The target is an Arc family DNA-binding protein from Enterobacterales.

Target sequence: MARTDPVFNLRMPLDMKDELAERAKRNGRSLNAEILQILEDSIAAEKTGFPAGDARELRRVIQMQNELIDGQKEMVSKLAETFSLAISKISNLSDQEREIEKATENKKTT

Starting minibinder sequence: NSDDDDDDDNEELLEIVLKIQKKIVEGVKKQLAESNKKAMDFVKSSDLSPEQKQVQLKNISSIQPIINAEIDEVAEKYKKKLKKVLFEDN

All structures and binding effects here are computed, and none has been tested experimentally.

## Leu32 and Lys81

Problem: The starting binder, our first reference, has no reliably modeled pose. True or false: mutating its Leu32 to Phe (helix 1) and Lys81 to Tyr (helix 2) changes predicted binding very little.

Solution: False; predicted binding deteriorates. The mutant also lacks a dependable pose, so contacts cannot explain why.

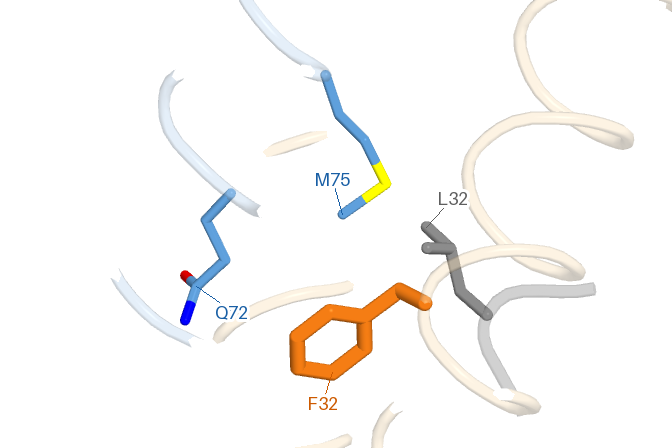
Leu32 to Phe near target Gln72 and Met75, with the old side chain gray, the new orange and target residues blue. Only one of the repeated predictions is pictured each time, with dashes for its possible hydrogen bonds; a bond that most other predictions lack is treated as absent in the text.

## Leu32, Val74, Val85 and Leu86

Problem: True or false: combining Leu32 to Phe with Val74 to Tyr, Val85 to Thr and Leu86 to Ser in binder helix 2 would favor predicted binding.

Solution: False; it is expected to disfavor binding. The pose remains uncertain, leaving the cause unclear.

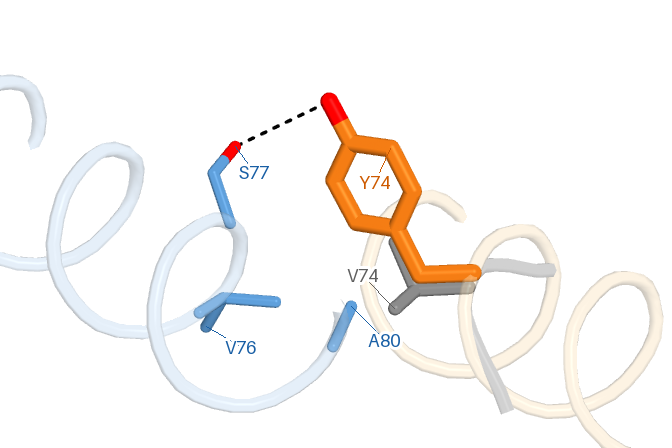
Val74 to Tyr near target Val76, Ser77 and Ala80, with the old binder laid onto the new pose.

## Ser49 and Asn90

Problem: Give a verdict on Ser49 to Gly in the binder's connecting loop and Asn90 to Trp at its tail: tighter, looser or the same?

Solution: About the same, by prediction, and still without a clear pose. The starting design stays the reference.

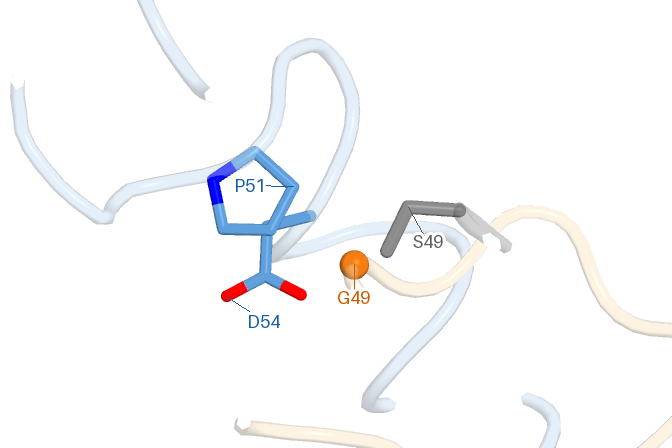
Ser49 to Gly near target Pro51 and Asp54.

## Asp9, Leu13, Lys81 and Val85

Problem: Is it bad news to mutate binder Asp9 to Arg and Leu13 to Arg in helix 1, plus Lys81 to Glu and Val85 to Ile in helix 2?

Solution: No, it is good news for predicted binding, and this mutant becomes the reference. A credible pose emerges: both arginines form salt bridges with target Glu97, and Arg9 also with target Glu101. Binder Glu81 rests on target Ile87, and Ile85 on target Ile87, Ile90 and Ser91. Charge pairing and nonpolar packing may both help, though no mutation is isolated.

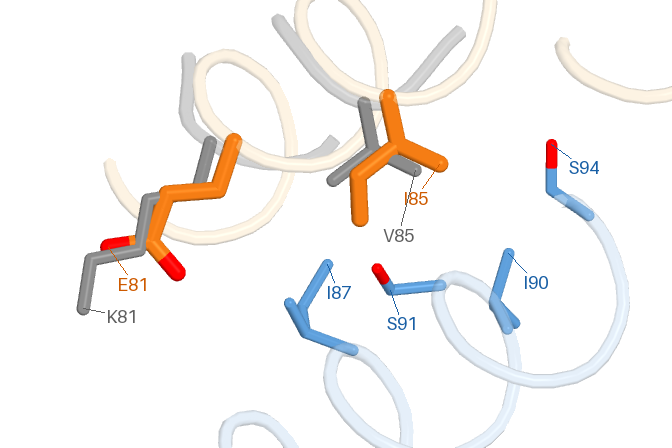
Val85 to Ile and Lys81 to Glu near target Ile87, Ile90, Ser91 and Ser94.

## Ile60 and Glu70

Problem: In binder helix 2, Ile60 lies against target Gln65 and Glu70 grazes target Val76. Is Ile60 to Arg with Glu70 to Asn a downgrade?

Solution: Yes, a predicted downgrade, and the pose becomes uncertain. A long, charged arginine may fit poorly where isoleucine packed, but either mutation could be responsible.

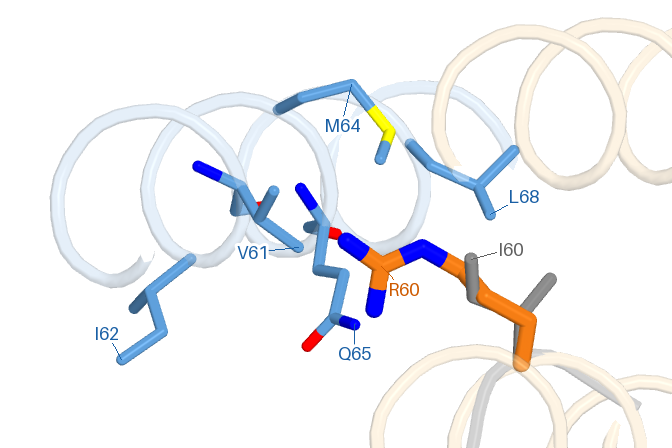
Ile60 to Arg, laid onto the reference pose, near target Val61, Met64 and Gln65.

## Gln21, Gln56, Ile60 and Tyr78

Problem: Binder Gln21 contacts target Phe83, and Tyr78 meets target Phe83 and Ile87. Binder Gln56 touches target Leu58 and Val61 and hydrogen-bonds to target Gln65, which binder Ile60 also contacts. True or false: Gln21 to Ile, Gln56 to Asn, Ile60 to Glu and Tyr78 to Asp together change binding very little.

Solution: False; predicted binding deteriorates sharply, with no reliable pose. Placing acids at packing sites and shortening a hydrogen-bonding side chain are both plausible causes.

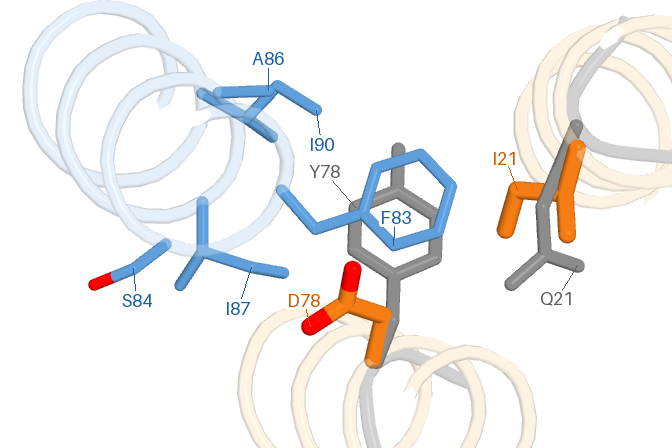
Tyr78 to Asp and Gln21 to Ile, laid onto the reference pose, near target Phe83 and Ile87.

## Ile71 and Tyr78

Problem: In binder helix 2, Ile71 sits against target Val76, and Tyr78 against target Phe83 and Ile87. True or false: Ile71 to Val with Tyr78 to Phe would favor binding.

Solution: True, by a large predicted margin, and both mutations join the reference. Phe78 keeps the same partners, while Val71 only brushes target Val76 and Leu79. Binder Val28, Ser35 and Ala39 gain contacts with target Leu79, Gln72 and Leu68, respectively, although binder Leu82 leaves target Ile87. Dropping the hydroxyl may suit this nonpolar patch, and the smaller valine may let the helices settle; their contributions cannot be separated.

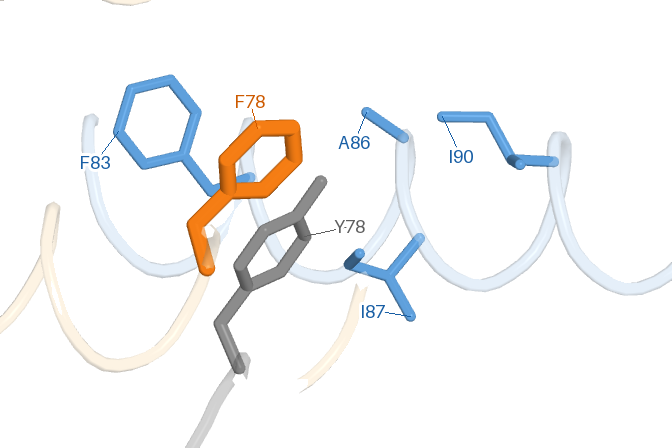
Tyr78 to Phe near target Phe83, Ala86, Ile87 and Ile90.

## Arg9 and Glu81

Problem: Binder Arg9 pairs with target Glu97 and Glu101, and binder Glu81 touches target Ile87. Give a verdict on Arg9 to His with Glu81 to Ile: tighter, looser or the same?

Solution: Much looser, by prediction. Ile81 still meets target Ile87, but His9 makes no stable contact. Shorter and mostly neutral, histidine loses the salt bridges, which probably contributes.

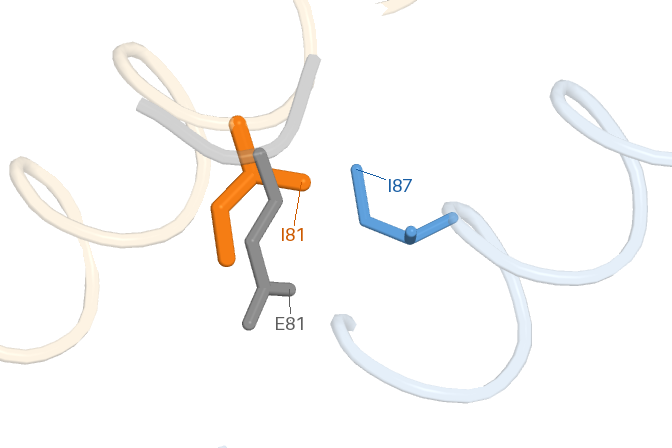
Glu81 to Ile beside target Ile87.

## Val71 and Asp89

Problem: Binder Val71 lightly touches target Val76 and Leu79, and Asp89 in the tail grazes target Arg98. Is Val71 to Ala with Asp89 to Ala bad news?

Solution: Yes, predicted binding weakens. Both alanines keep those faint contacts, but others shift: binder Phe42 gains target Arg60, for example, while binder Leu32 loses its backbone hydrogen bond to target Gln72. The cost may therefore be indirect.

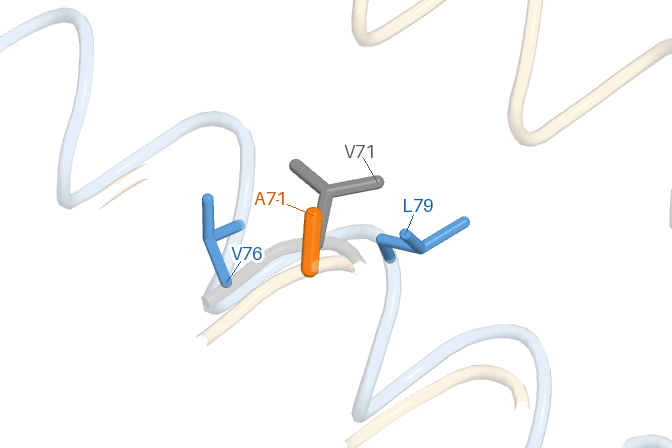
Val71 to Ala near target Val76 and Leu79.

## Leu32, Leu48, Gln52 and Ile63

Problem: Binder Leu32 contacts target Gln72 and Met75; loop residue Leu48 covers target Glu57, Leu58 and Val61. Binder Gln52 skims target Asp54 and Leu58, and binder Ile63 meets target Ile69. Is combining Leu32 to Asp, Leu48 to Asn, Gln52 to Leu and Ile63 to Glu a downgrade?

Solution: Yes, a large predicted downgrade, leaving no trustworthy pose. Turning three nonpolar contact residues polar or charged probably undermines the packing.

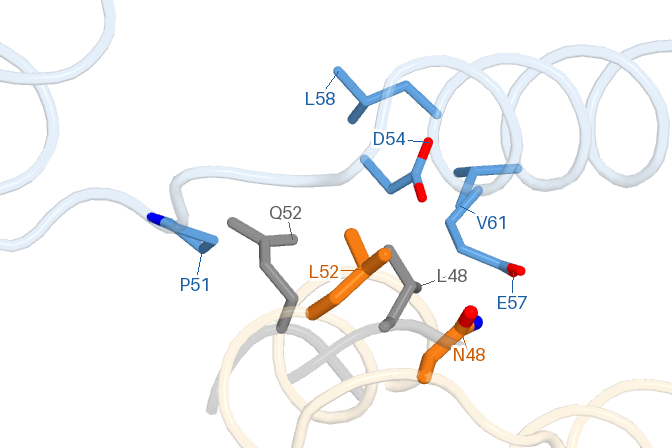
Leu48 to Asn and Gln52 to Leu near target Asp54, Glu57, Leu58 and Val61.

## Ile67 and Ala75

Problem: In binder helix 2, Ile67 rests on target Gln72 and Val76, while Ala75 just reaches target Phe83. True or false: Ile67 to Leu with Ala75 to Val changes binding very little.

Solution: False; modeled binding deteriorates. Leu67 loses target Val76 and Val75 gains nothing. Among other shifts, binder Ala39 leaves target Met64 and Leu68, suggesting that even conservative changes of shape can disturb the fit.

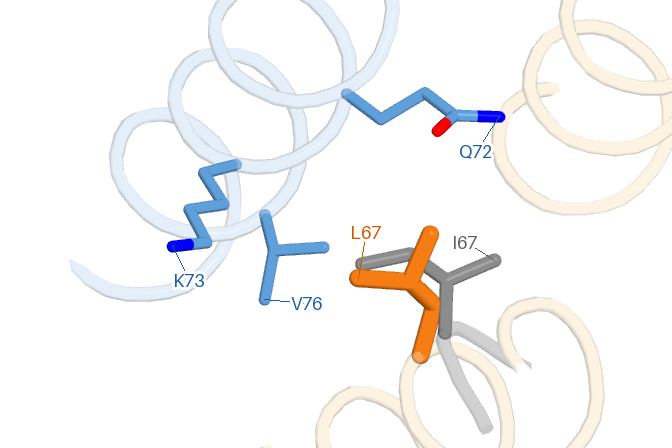
Ile67 to Leu near target Gln72, Lys73 and Val76.

## Asn36 and Ile67

Problem: Binder Asn36, in helix 1, grazes target Leu68 and Gln72, and binder Ile67 contacts target Gln72 and Val76. True or false: Asn36 to Thr with Ile67 to His would favor binding.

Solution: True, by prediction, and this mutant becomes the reference. Both new residues hydrogen-bond to target Gln72, and His67 also lies against target Ile69 and Lys73. Binder Ile63 and Val71 gain packing on target Leu68 and Leu79, respectively. Giving the glutamine polar partners on both helices may explain the gain.

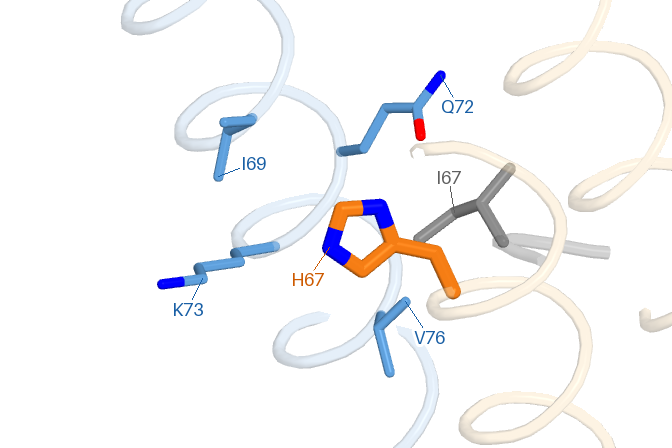
Ile67 to His near target Ile69, Gln72, Lys73 and Val76.

## Ser49 and His67

Problem: Binder Ser49 brushes target Asp54, and His67 hydrogen-bonds to target Gln72. Give a verdict on Ser49 to His with His67 to Tyr: tighter, looser or the same?

Solution: About the same, as computed, so the reference stands. His49 stays peripheral. Tyr67 loses the hydrogen bond but reaches target Val76, so extra packing may compensate.

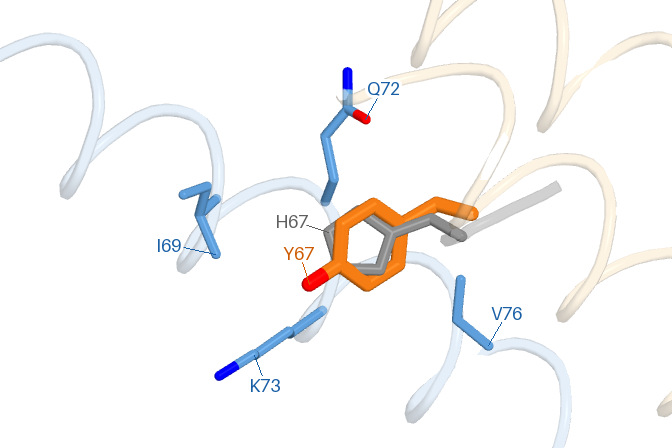
His67 to Tyr near target Ile69, Gln72, Lys73 and Val76.

## Leu32 and Leu82

Problem: Binder Leu32 touches target Met75 and Gln72, with a backbone hydrogen bond to the latter; binder Leu82 meets target Ile90. Is Leu32 to Ser with Leu82 to Ile bad news?

Solution: Yes, binding is expected to weaken. Ile82 adds target Ile87, but Ser32 loses target Met75 and the hydrogen bond, and neighboring contacts rearrange. Serine is probably too small to replace leucine's packing.

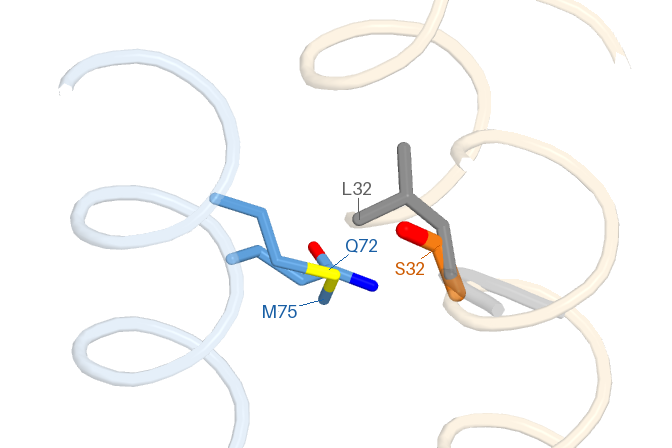
Leu32 to Ser near target Gln72 and Met75.

## Gln21 and His67

Problem: Binder Gln21 leans on target Phe83, and His67 on target Ile69, Gln72 and Lys73. Should Gln21 to Glu with His67 to Met be considered a downgrade?

Solution: No, it is predicted to be a lateral move, and is not kept. Glu21 retains its contact, and Met67 packs against target Gln72 and Lys73 without a hydrogen bond. As with tyrosine, histidine's bond appears dispensable.

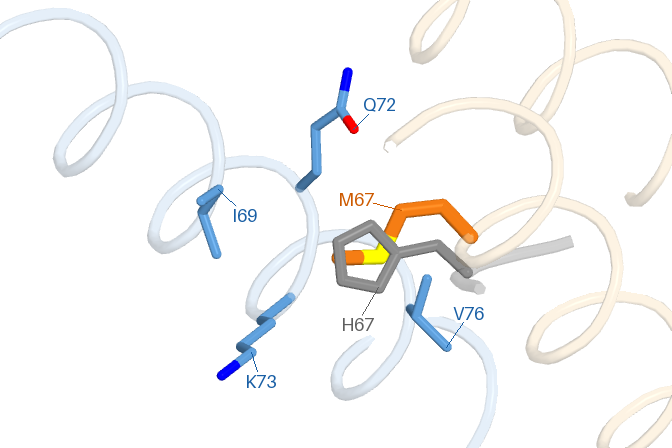
His67 to Met near target Ile69, Gln72, Lys73 and Val76.

## Arg13 and Gln64

Problem: Binder Arg13 forms a salt bridge with target Glu97, and Gln64 skims target Gln72. True or false: Arg13 to Glu with Gln64 to Ile changes binding very little.

Solution: False; predicted binding deteriorates. Neither new residue holds a contact, and binder His67 loses target Ile69 and Lys73. Reversing the charge opposite a glutamate is a likely cause.

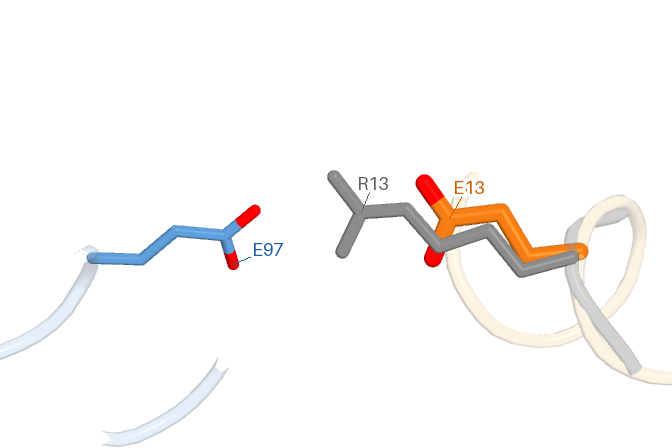
Arg13 to Glu near target Glu97.

## Leu32, Thr36, Leu48 and Gln52

Problem: Binder Leu32 and Thr36 engage target Gln72, while Leu48 rests on target Leu58 and its neighbors, and Gln52 grazes that patch. True or false: Leu32 to Tyr, Thr36 to Ser, Leu48 to Asp and Gln52 to Asn together would favor binding.

Solution: False; they strongly disfavor predicted binding, and the pose becomes unreliable. Asp48 would replace nonpolar packing with a like charge beside target Glu57, though the other mutations may contribute.

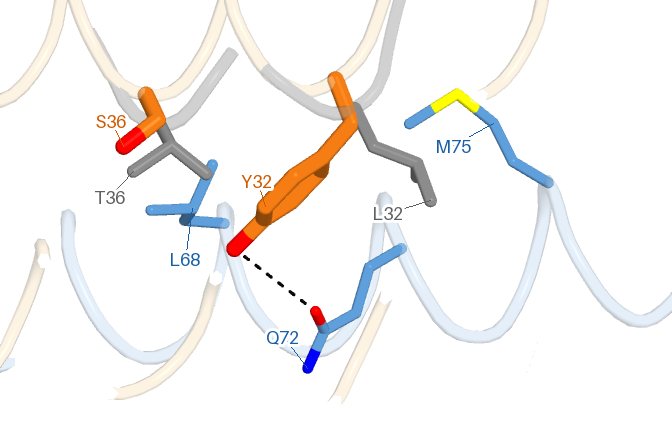
Leu32 to Tyr and Thr36 to Ser near target Leu68, Gln72 and Met75.

## What the predictions favor

The best design carries Asp9 to Arg, Leu13 to Arg, Asn36 to Thr, Ile67 to His, Ile71 to Val, Tyr78 to Phe, Lys81 to Glu and Val85 to Ile. It is predicted to bind far better than the start.

Final sequence: NSDDDDDDRNEERLEIVLKIQKKIVEGVKKQLAESTKKAMDFVKSSDLSPEQKQVQLKNISSIQPIHNAEVDEVAEKFKKELKKILFEDN

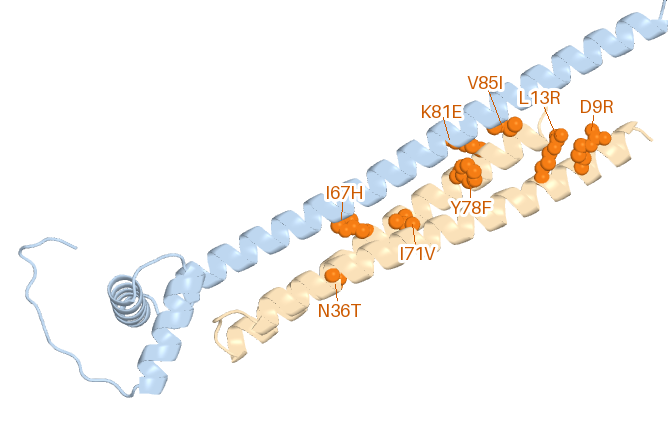
The final complex, with the target pale blue, the binder pale orange and mutated side chains as orange spheres.

The predictions favor nonpolar side chains along the target's helical surface: binder Leu48 against target Leu58 and Val61, binder Ile63 against target Leu68 and Ile69, and binder Leu32 against target Met75. Binder Val71, Phe78 and Ile85 extend this strip across target Leu79, Phe83, Ile87 and Ile90.

Target Gln72 suits small hydrogen-bonding partners at binder positions 35 and 36, while position 67 appears to accept His, Tyr or Met. Target Glu97 and Glu101 favor arginines at binder positions 9 and 13, although only Arg13 keeps its salt bridge in the final model.

The predictions, all from combined mutations, argue against removing those positive charges, shrinking binder Leu32 or Val71, or putting charges at binder positions 32, 48, 60, 63 and 78.